# Side-chain swaps in a minibinder against lysozyme

The target is lysozyme from Oxalobacteraceae.

Target sequence: MAIDNVKQRLAAAGLAAALPLIVAFEGTFYAAYLDPVRIPTICRGHTGGVQLGQVATPEQCDDYTLQDLVKAKETIDSCMHTPLNDNQRAAFASFVFNVGHGKAGVKDGFCVLKSGRPSTMVTMLNASNIAGACNQLPLWNTAEGKVYPGLTKRRAAERELCLKAPT

Starting binder: MSREEEMEELRRELEEAVREGDKTRFIEVVARVINFVKKALLDDDYELALQMLEAVLEIAPDNETMGRLAEAAYESFDEQIRAQ

Modelled complex:
Amino acid sequence: MAIDNVKQRLAAAGLAAALPLIVAFEGTFYAAYLDPVRIPTICRGHTGGVQLGQVATPEQCDDYTLQDLVKAKETIDSCMHTPLNDNQRAAFASFVFNVGHGKAGVKDGFCVLKSGRPSTMVTMLNASNIAGACNQLPLWNTAEGKVYPGLTKRRAAERELCLKAPT
Amino acid sequence: MSREEEMEELRRELEEAVREGDKTRFIEVVARVINFVKKALLDDDYELALQMLEAVLEIAPDNETMGRLAEAAYESFDEQIRAQ
Repeated sequence: MAIDNVKQRLAAAGLAAALPLIVAFEGTFYAAYLDPVRIPTICRGHTGGVQLGQVATPEQCDDYTLQDLVKAKETIDSCMHTPLNDNQRAAFASFVFNVGHGKAGVKDGFCVLKSGRPSTMVTMLNASNIAGACNQLPLWNTAEGKVYPGLTKRRAAERELCLKAPT
Repeated sequence: MSREEEMEELRRELEEAVREGDKTRFIEVVARVINFVKKALLDDDYELALQMLEAVLEIAPDNETMGRLAEAAYESFDEQIRAQ
């Protein structure tokens, strides 16, 4: 019931195809935990207002995912102006959901790298080279300096969606 | 510290929290367990993730707070498997 509402709202935003990727690759954790920098986190990486000992329902997790995917789309729109089809938008929203905006001096992300420069991915998007930007996704398979098979698989699935012909 | 050594440390901390009736500590250790599980899943180590979550269920007492939290943690793993 509630999942149908979330799917409808995601479809209205052109993000419906991102939901299966998020579910498959982010994991869903119904008990609150601490991320590596000790921020209380729940469900599919949701932060803000989370307390340790909190338990979430599937419906609450889906609502958090909707909020966070919309935020990912807003992040994309903040630094990239090229029109995307629904598959491309969902693929990059899934990526941004995972990686974030980036922050100069701190961490690489979709919009900006630690160096303060734009990512190659967003530079290609702003040059209307969408296929090239899709092919950048597999390069983002490390965390804390280590290659993770789960990230490699995730980026491949995001690339496949990104390059998928619209139906 | 190896992931196996980390798991055994987490198991000992859960057992201590239960033995002492320390709900706050139990909650905090479960939060670290979930972070451990996330890392194991990211590294495709499903068996290690399952072993850790089974330990939580085994150790957790049948009380409302600790038992509910342990079930929620374990249900997270079932969701991951279904999502594959």

All structures and binding effects here are model predictions, and experiments might show something different.

## The end of helix 2 and its neighbours

Trial 1 applies Leu41→Arg, Asp44→Glu and Ser76→Gly to the starting binder, the initial reference. Leu41 in helix 2 grazes target Phe29, and loop residue Asp44 forms a salt bridge with target Lys153. Ser76 in helix 4 rests on target Phe29 and hydrogen-bonds to the backbone of Thr28 and Tyr30.

The predicted effect is positive, and this design becomes the reference. Arg41 hydrogen-bonds to the backbone of target Ala24, while Glu44 keeps the salt bridge and adds contact with Pro149. Gly76 gives up the serine's bonds, but binder Glu79 gains one to target Tyr30. The longer reach at 41 and 44 may outweigh the loss, though no swap is tested alone.

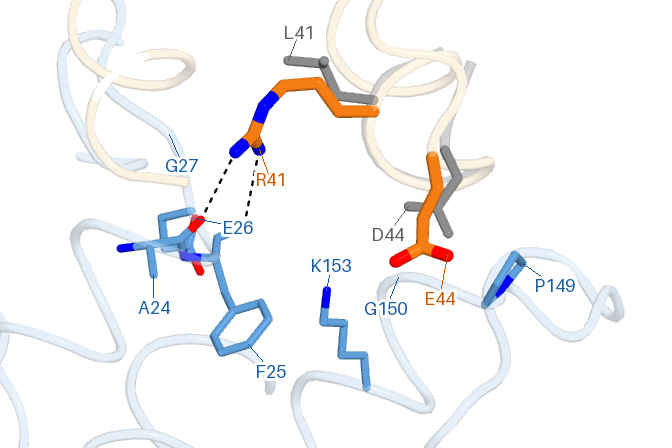
Asp44→Glu and Leu41→Arg (old side chains gray, new ones orange), with target residues in blue, including Ala24, Pro149 and Lys153. Here and below, any dashes link polar atoms that lie close in one sampled model; a bond that most other predictions lack is treated as absent in the text.

Trial 2 combines Asp43→Glu in helix 2 with Ala73→Gln in helix 4. Asp43 pairs with target Lys146 and lies against Tyr148, while Ala73 brushes target Ala31. Predicted affinity decreases. Glu43 keeps both partners and Gln73 bonds to the backbone of target Ala31, but binder Ile34 loses contact with that alanine and binder Leu69 with target Gly53. The glutamine may crowd an already snug surface.

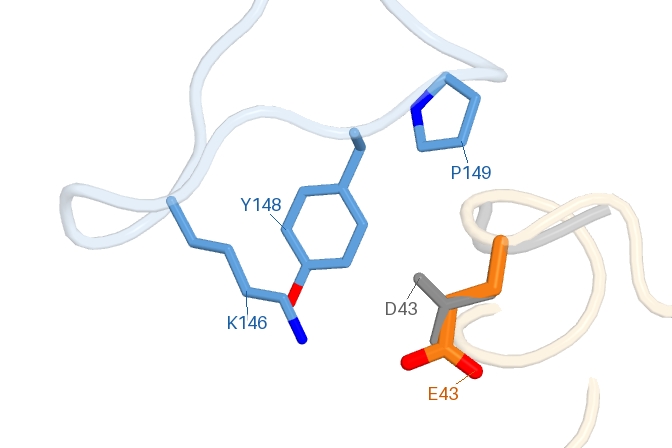
Asp43→Glu with target Lys146, Tyr148 and Pro149.

## The paired faces of helices 2 and 4

Trial 3 makes Lys39→Ala, Leu69→Ala and Gln80→Asn. Lys39 in helix 2 has a salt bridge to target Glu144. In helix 4, Leu69 covers target Ala31 and Gly53, and Gln80 rests on Gly27. The result is expected to be a much weaker binder. Ala39 has no lasting contact and Ala69 hardly reaches target Ala31. Asn80 adds a hydrogen bond to the backbone of target Thr28, which probably cannot offset the lost charge pair and nonpolar packing.

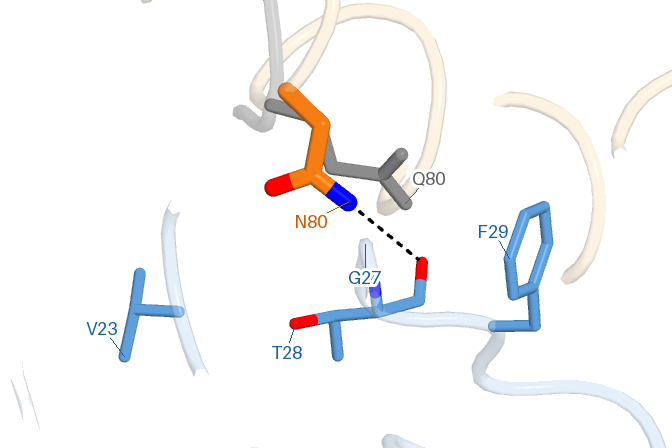
Gln80→Asn with target Val23, Gly27, Thr28 and Phe29.

Trial 4 introduces Ile34→Met, Asp43→His and Arg68→Lys. Ile34 in helix 2 sits against target Phe29, Ala31 and Tyr33, Asp43 pairs with target Lys146, and Arg68 in helix 4 touches target Val55. These swaps are expected to hurt. Met34 misses Ala31, His43 keeps Tyr148 but lacks the negative charge for a salt bridge, and Lys68 leaves Val55. Binder Asn35 also loses its bond to the backbone of target Leu34. Any of these losses could contribute.

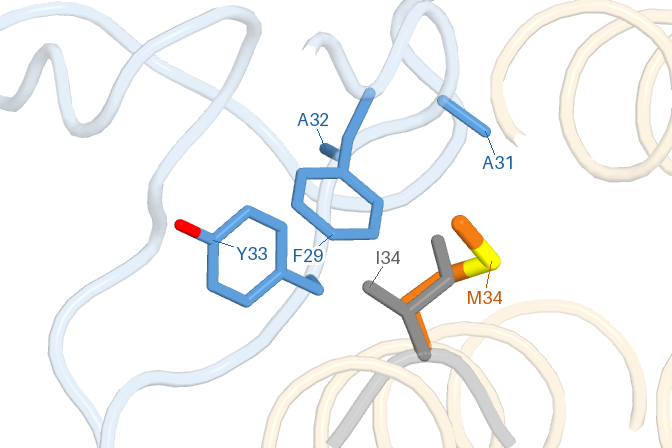
Ile34→Met with target Phe29, Ala31, Ala32 and Tyr33.

Trial 5 pairs Ile27→Tyr with Gln80→Phe. Ile27 in helix 2 lies on target Leu52 and Gly53, and Gln80 on target Gly27. The predicted effect is negative. Tyr27 holds only Leu52, and Phe80 moves to target Ala24 and Phe25. Binder Ala31 shifts from target Tyr33 to Leu34, binder Ile34 loses target Ala31, and the Asn35 bond disappears. The bulky rings may displace helix 2.

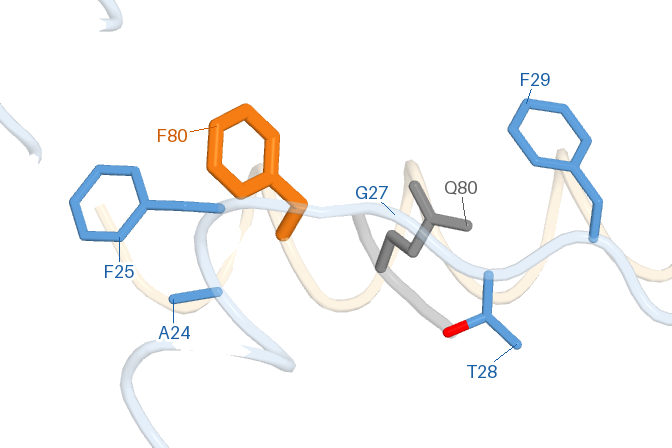
Gln80→Phe with target Ala24, Phe25, Gly27, Thr28 and Phe29.

In trial 6, the swaps are Val37→Met and Gln80→Leu. Val37 in helix 2 contacts target Phe29, and Gln80 contacts target Gly27. Predicted affinity decreases sharply. Leu80 stays on Gly27, but Met37 makes no steady contact and the Asn35 bond is again missing. A compact valine may fit beside the Phe29 ring better than a long, flexible methionine, although Leu80 could share responsibility.

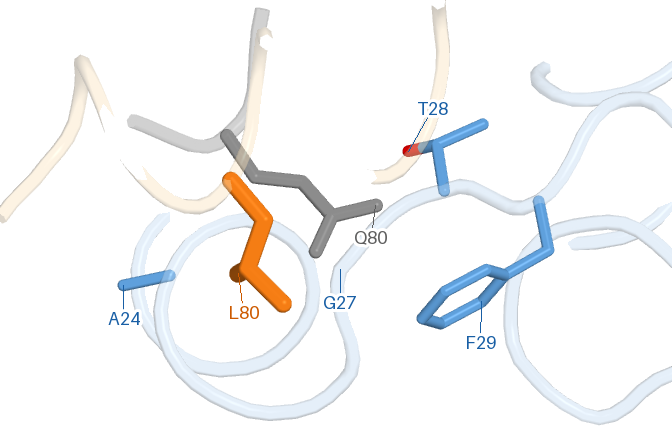
Gln80→Leu with target Ala24, Gly27, Thr28 and Phe29.

## Helix 4 at target Tyr30 and Ala31

Trial 7 tests Leu69→Ala with Glu75→Gly. Leu69 covers target Ala31 and Gly53, and Glu75 leans on target Tyr30. The pair is expected to hurt. Both replacements only skim the target, so reduced packing is a likely cause. Glycine may also loosen the helix.

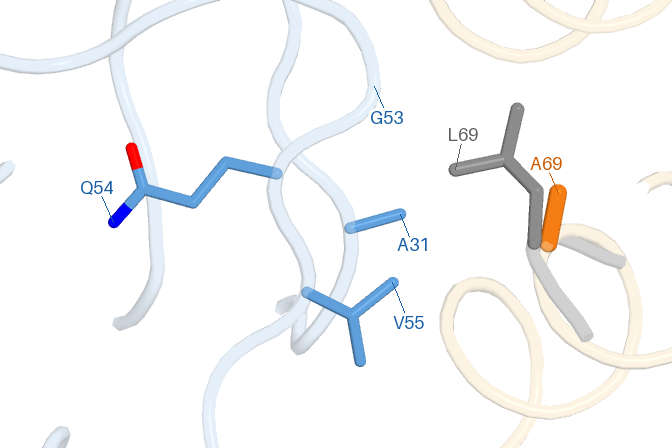
Leu69→Ala with target Ala31, Gly53, Gln54 and Val55.

Trial 8 tests Asn63→Asp with Glu75→Lys. Asn63 lies in a loop without steady target contact, while Glu75 leans on target Tyr30. Predicted affinity increases, and both swaps join those of trial 1 in the reference. Asp63 stays clear of the target and Lys75 still rests on Tyr30, so the contacts do not explain the gain. Lysine's long, positively tipped chain can suit an aromatic ring, but either swap could be responsible.

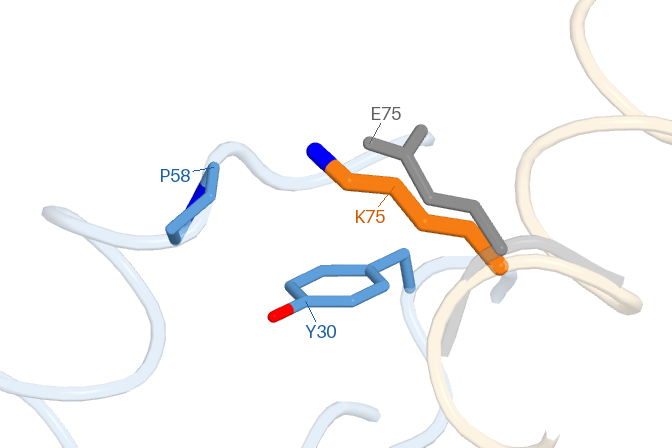
Glu75→Lys with target Tyr30 and Pro58.

## The start of helix 2 at target Leu52 and Gly53

Trial 9 combines Glu20→Lys with Ile27→Tyr. Glu20 in helix 1 has no regular target partner, whereas Ile27 spans target Leu52 and Gly53. The predicted effect is strongly negative. Lys20 also makes no contact, Tyr27 loses Gly53, and binder Ala31 picks up target Leu34. The ring may fit this loop poorly, but these small changes do not explain so large a drop.

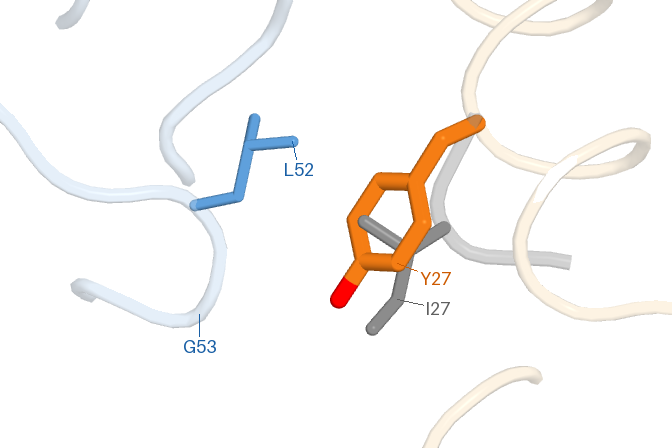
Ile27→Tyr with target Leu52 and Gly53.

Trial 10 joins Ile27→Tyr, at the same target loop, to Asp43→Glu, at the salt bridge with target Lys146. This design is expected to be a far weaker binder. Glu43 preserves the bridge, while Tyr27 again loses Gly53. Binder Glu28 gains a salt bridge to target Arg38, and binder Lys38 a hydrogen bond to target Tyr33. However, binder Ala31 loses target Tyr33 and binder Ile34 loses target Ala31, suggesting that the new polar contacts cannot replace close packing.

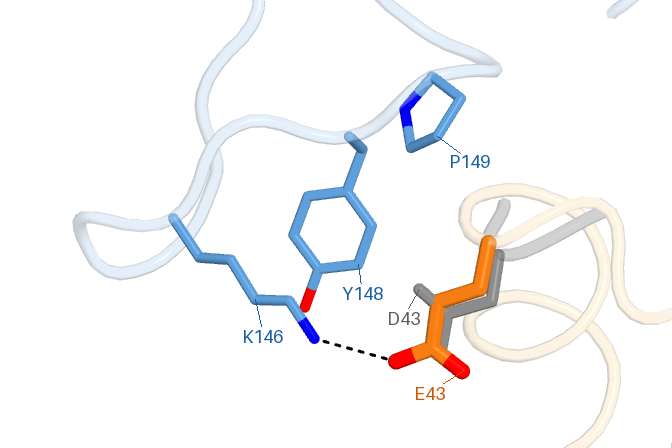
Asp43→Glu with target Lys146, Tyr148 and Pro149.

Trial 11 makes Ile27→Tyr and Tyr46→Phe. Ile27 contacts target Leu52 and Gly53, while Tyr46 in helix 3 has no steady contact. The swaps are expected to hurt considerably. Tyr27 keeps both partners this time, and Phe46 remains off the interface. Binder Ala31 again picks up target Leu34, and binder Glu79 stops packing on target Tyr30. Losing Gly53 therefore cannot be the whole explanation for the tyrosine designs, and the cause here is unclear.

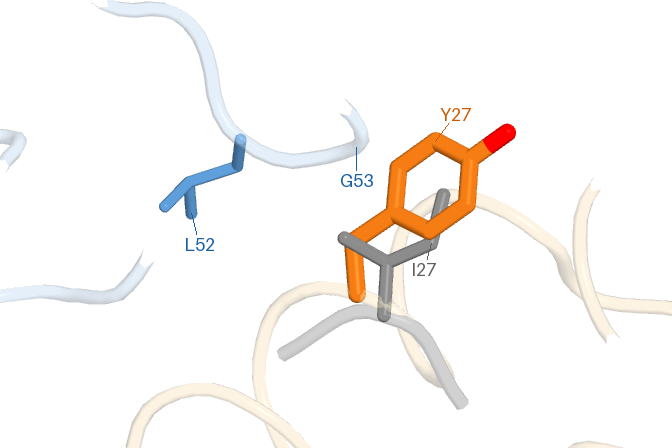
Ile27→Tyr with target Leu52 and Gly53.

## The surface around target Phe29, Ala31 and Tyr33

Trial 12 brings together Ser2→Thr, Ile27→Tyr and Ala73→Gln. Ser2, near the binder's N-terminus, has no steady contact; Ile27 sits on target Leu52 and Gly53; and Ala73 brushes target Ala31. Predicted affinity decreases. Thr2 stays unengaged and Tyr27 loses Gly53. Gln73 bonds to the backbone of target Ala31, but binder Ile34 and Ala72 both lose that residue. As in trial 2, the glutamine may gain its bond at its neighbours' expense.

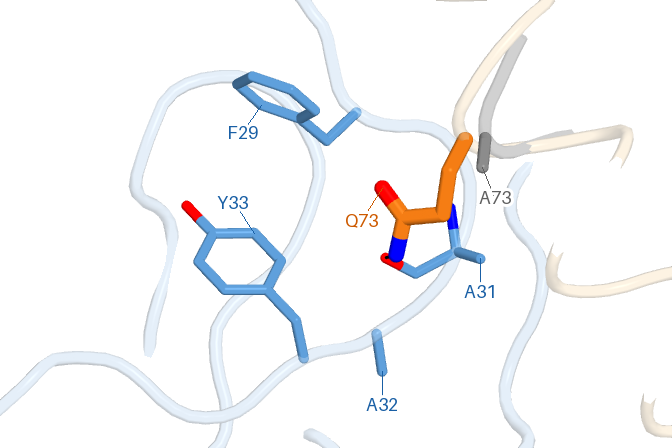
Ala73→Gln with target Phe29, Ala31, Ala32 and Tyr33.

Trial 13 applies Ile34→Leu and Ala72→Gly. Ile34 contacts target Phe29, Ala31 and Tyr33, and Ala72 in helix 4 nestles among target Tyr30, Ala31 and Val55. The predicted effect is negative. Leu34 retains all three partners, but Gly72 scarcely reaches its own, and binder Arg41 loses its bond to target Ala24. Removing the methyl at 72 probably leaves a gap, though leucine's different shape may also matter.

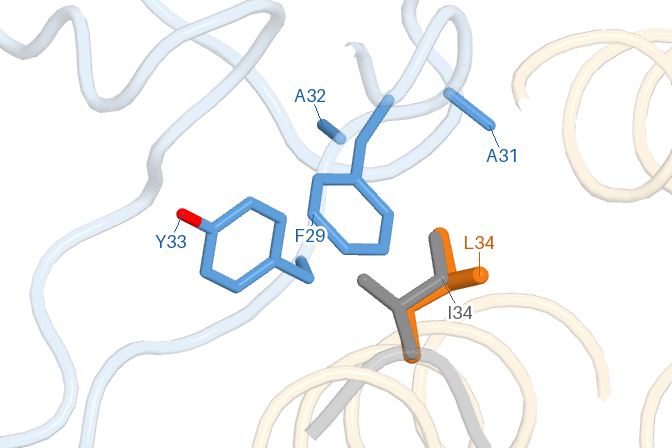
Ile34→Leu with target Phe29, Ala31, Ala32 and Tyr33.

Trial 14 makes Ile27→Tyr, Ala31→Gly and Ala73→Gln. Ile27 covers target Leu52 and Gly53, binder Ala31 touches target Tyr33 and Leu52, and Ala73 grazes target Ala31. A weaker binder is expected. Gln73 bonds to the backbone of target Tyr30 and Ala31, but Tyr27 holds only Leu52 and Gly31 makes little contact. Binder Ile34, Lys38 and Ala72 each lose a packing contact, so added hydrogen bonds again seem insufficient to repay a looser fit.

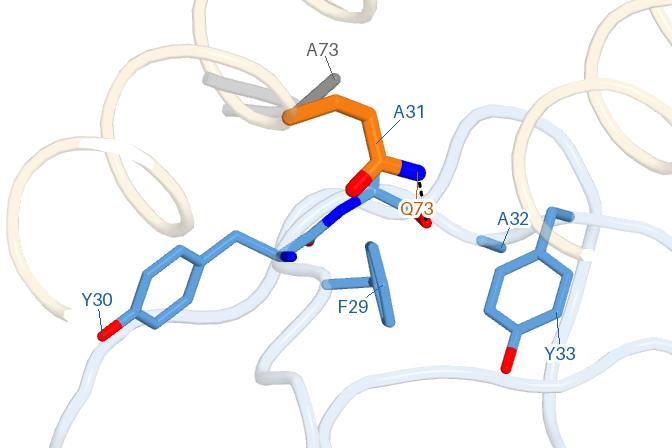
Ala73→Gln with target Phe29, Tyr30, Ala31, Ala32 and Tyr33.

## The patch from target Lys146 to Leu151

Trial 15 pairs Arg3→Glu with Leu42→Phe. Arg3 in helix 1 lies near the like-charged target Lys146. Leu42 in helix 2 rests on target Tyr148 and Leu151 and shares a backbone hydrogen bond with Gly150. The combination is expected to hurt. Glu3 removes the like-charge pairing but finds no partner. Phe42 contacts the same three residues without the backbone bond, while binder Asp43 loses target Lys146 and Tyr148, and binder Val37 loses target Phe29. The larger ring may push the helix end away.

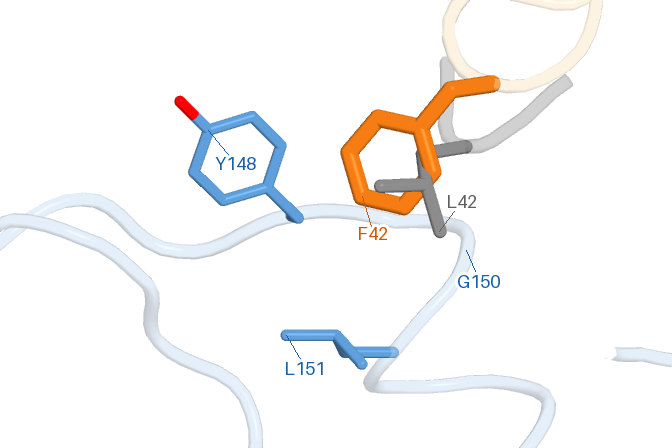
Leu42→Phe with target Tyr148, Gly150 and Leu151.

## What the target wants from a binder

The best design is that of trial 8, carrying Leu41→Arg, Asp44→Glu, Asn63→Asp, Glu75→Lys and Ser76→Gly. Its interface is modelled with confidence, and it is expected to be a much stronger binder than the starting design.

Final binder: MSREEEMEELRRELEEAVREGDKTRFIEVVARVINFVKKARLDEDYELALQMLEAVLEIAPDDETMGRLAEAAYKGFDEQIRAQ

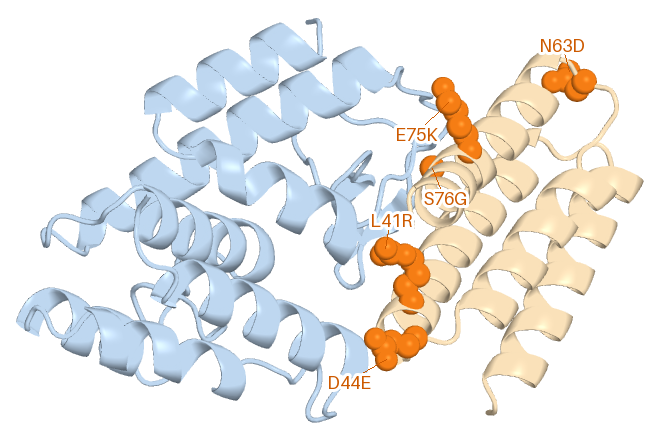
The final complex, with the target pale blue, the binder pale orange and the side chains that differ from the start as orange spheres.

Because every trial combines swaps, preferences at single positions are inferences. The predictions favor aliphatic side chains at binder Ile27, Ala31, Ile34, Val37, Leu69 and Ala72, fitted closely to target Phe29 through Tyr33 and Leu52 through Val55. A small residue at 73 appears to leave room for this packing.

At the end of helix 2, they favor Arg41 reaching the backbone of target Ala24 and Glu26, Leu42 with its backbone bond to target Gly150, and acidic residues at 43 and 44 facing target Lys146 and Lys153. In helix 4, Lys75 and Glu79 lie against target Tyr30, and Gln80 bonds to the backbone of target Ala24.

The predictions disfavor designs with aromatic rings at 27, 42 or 80, glutamine at 73, methionine at 34 or 37, or trimmed side chains at 31, 39, 69, 72 or 75. Extra hydrogen bonds tend not to help when they come with lost nonpolar packing.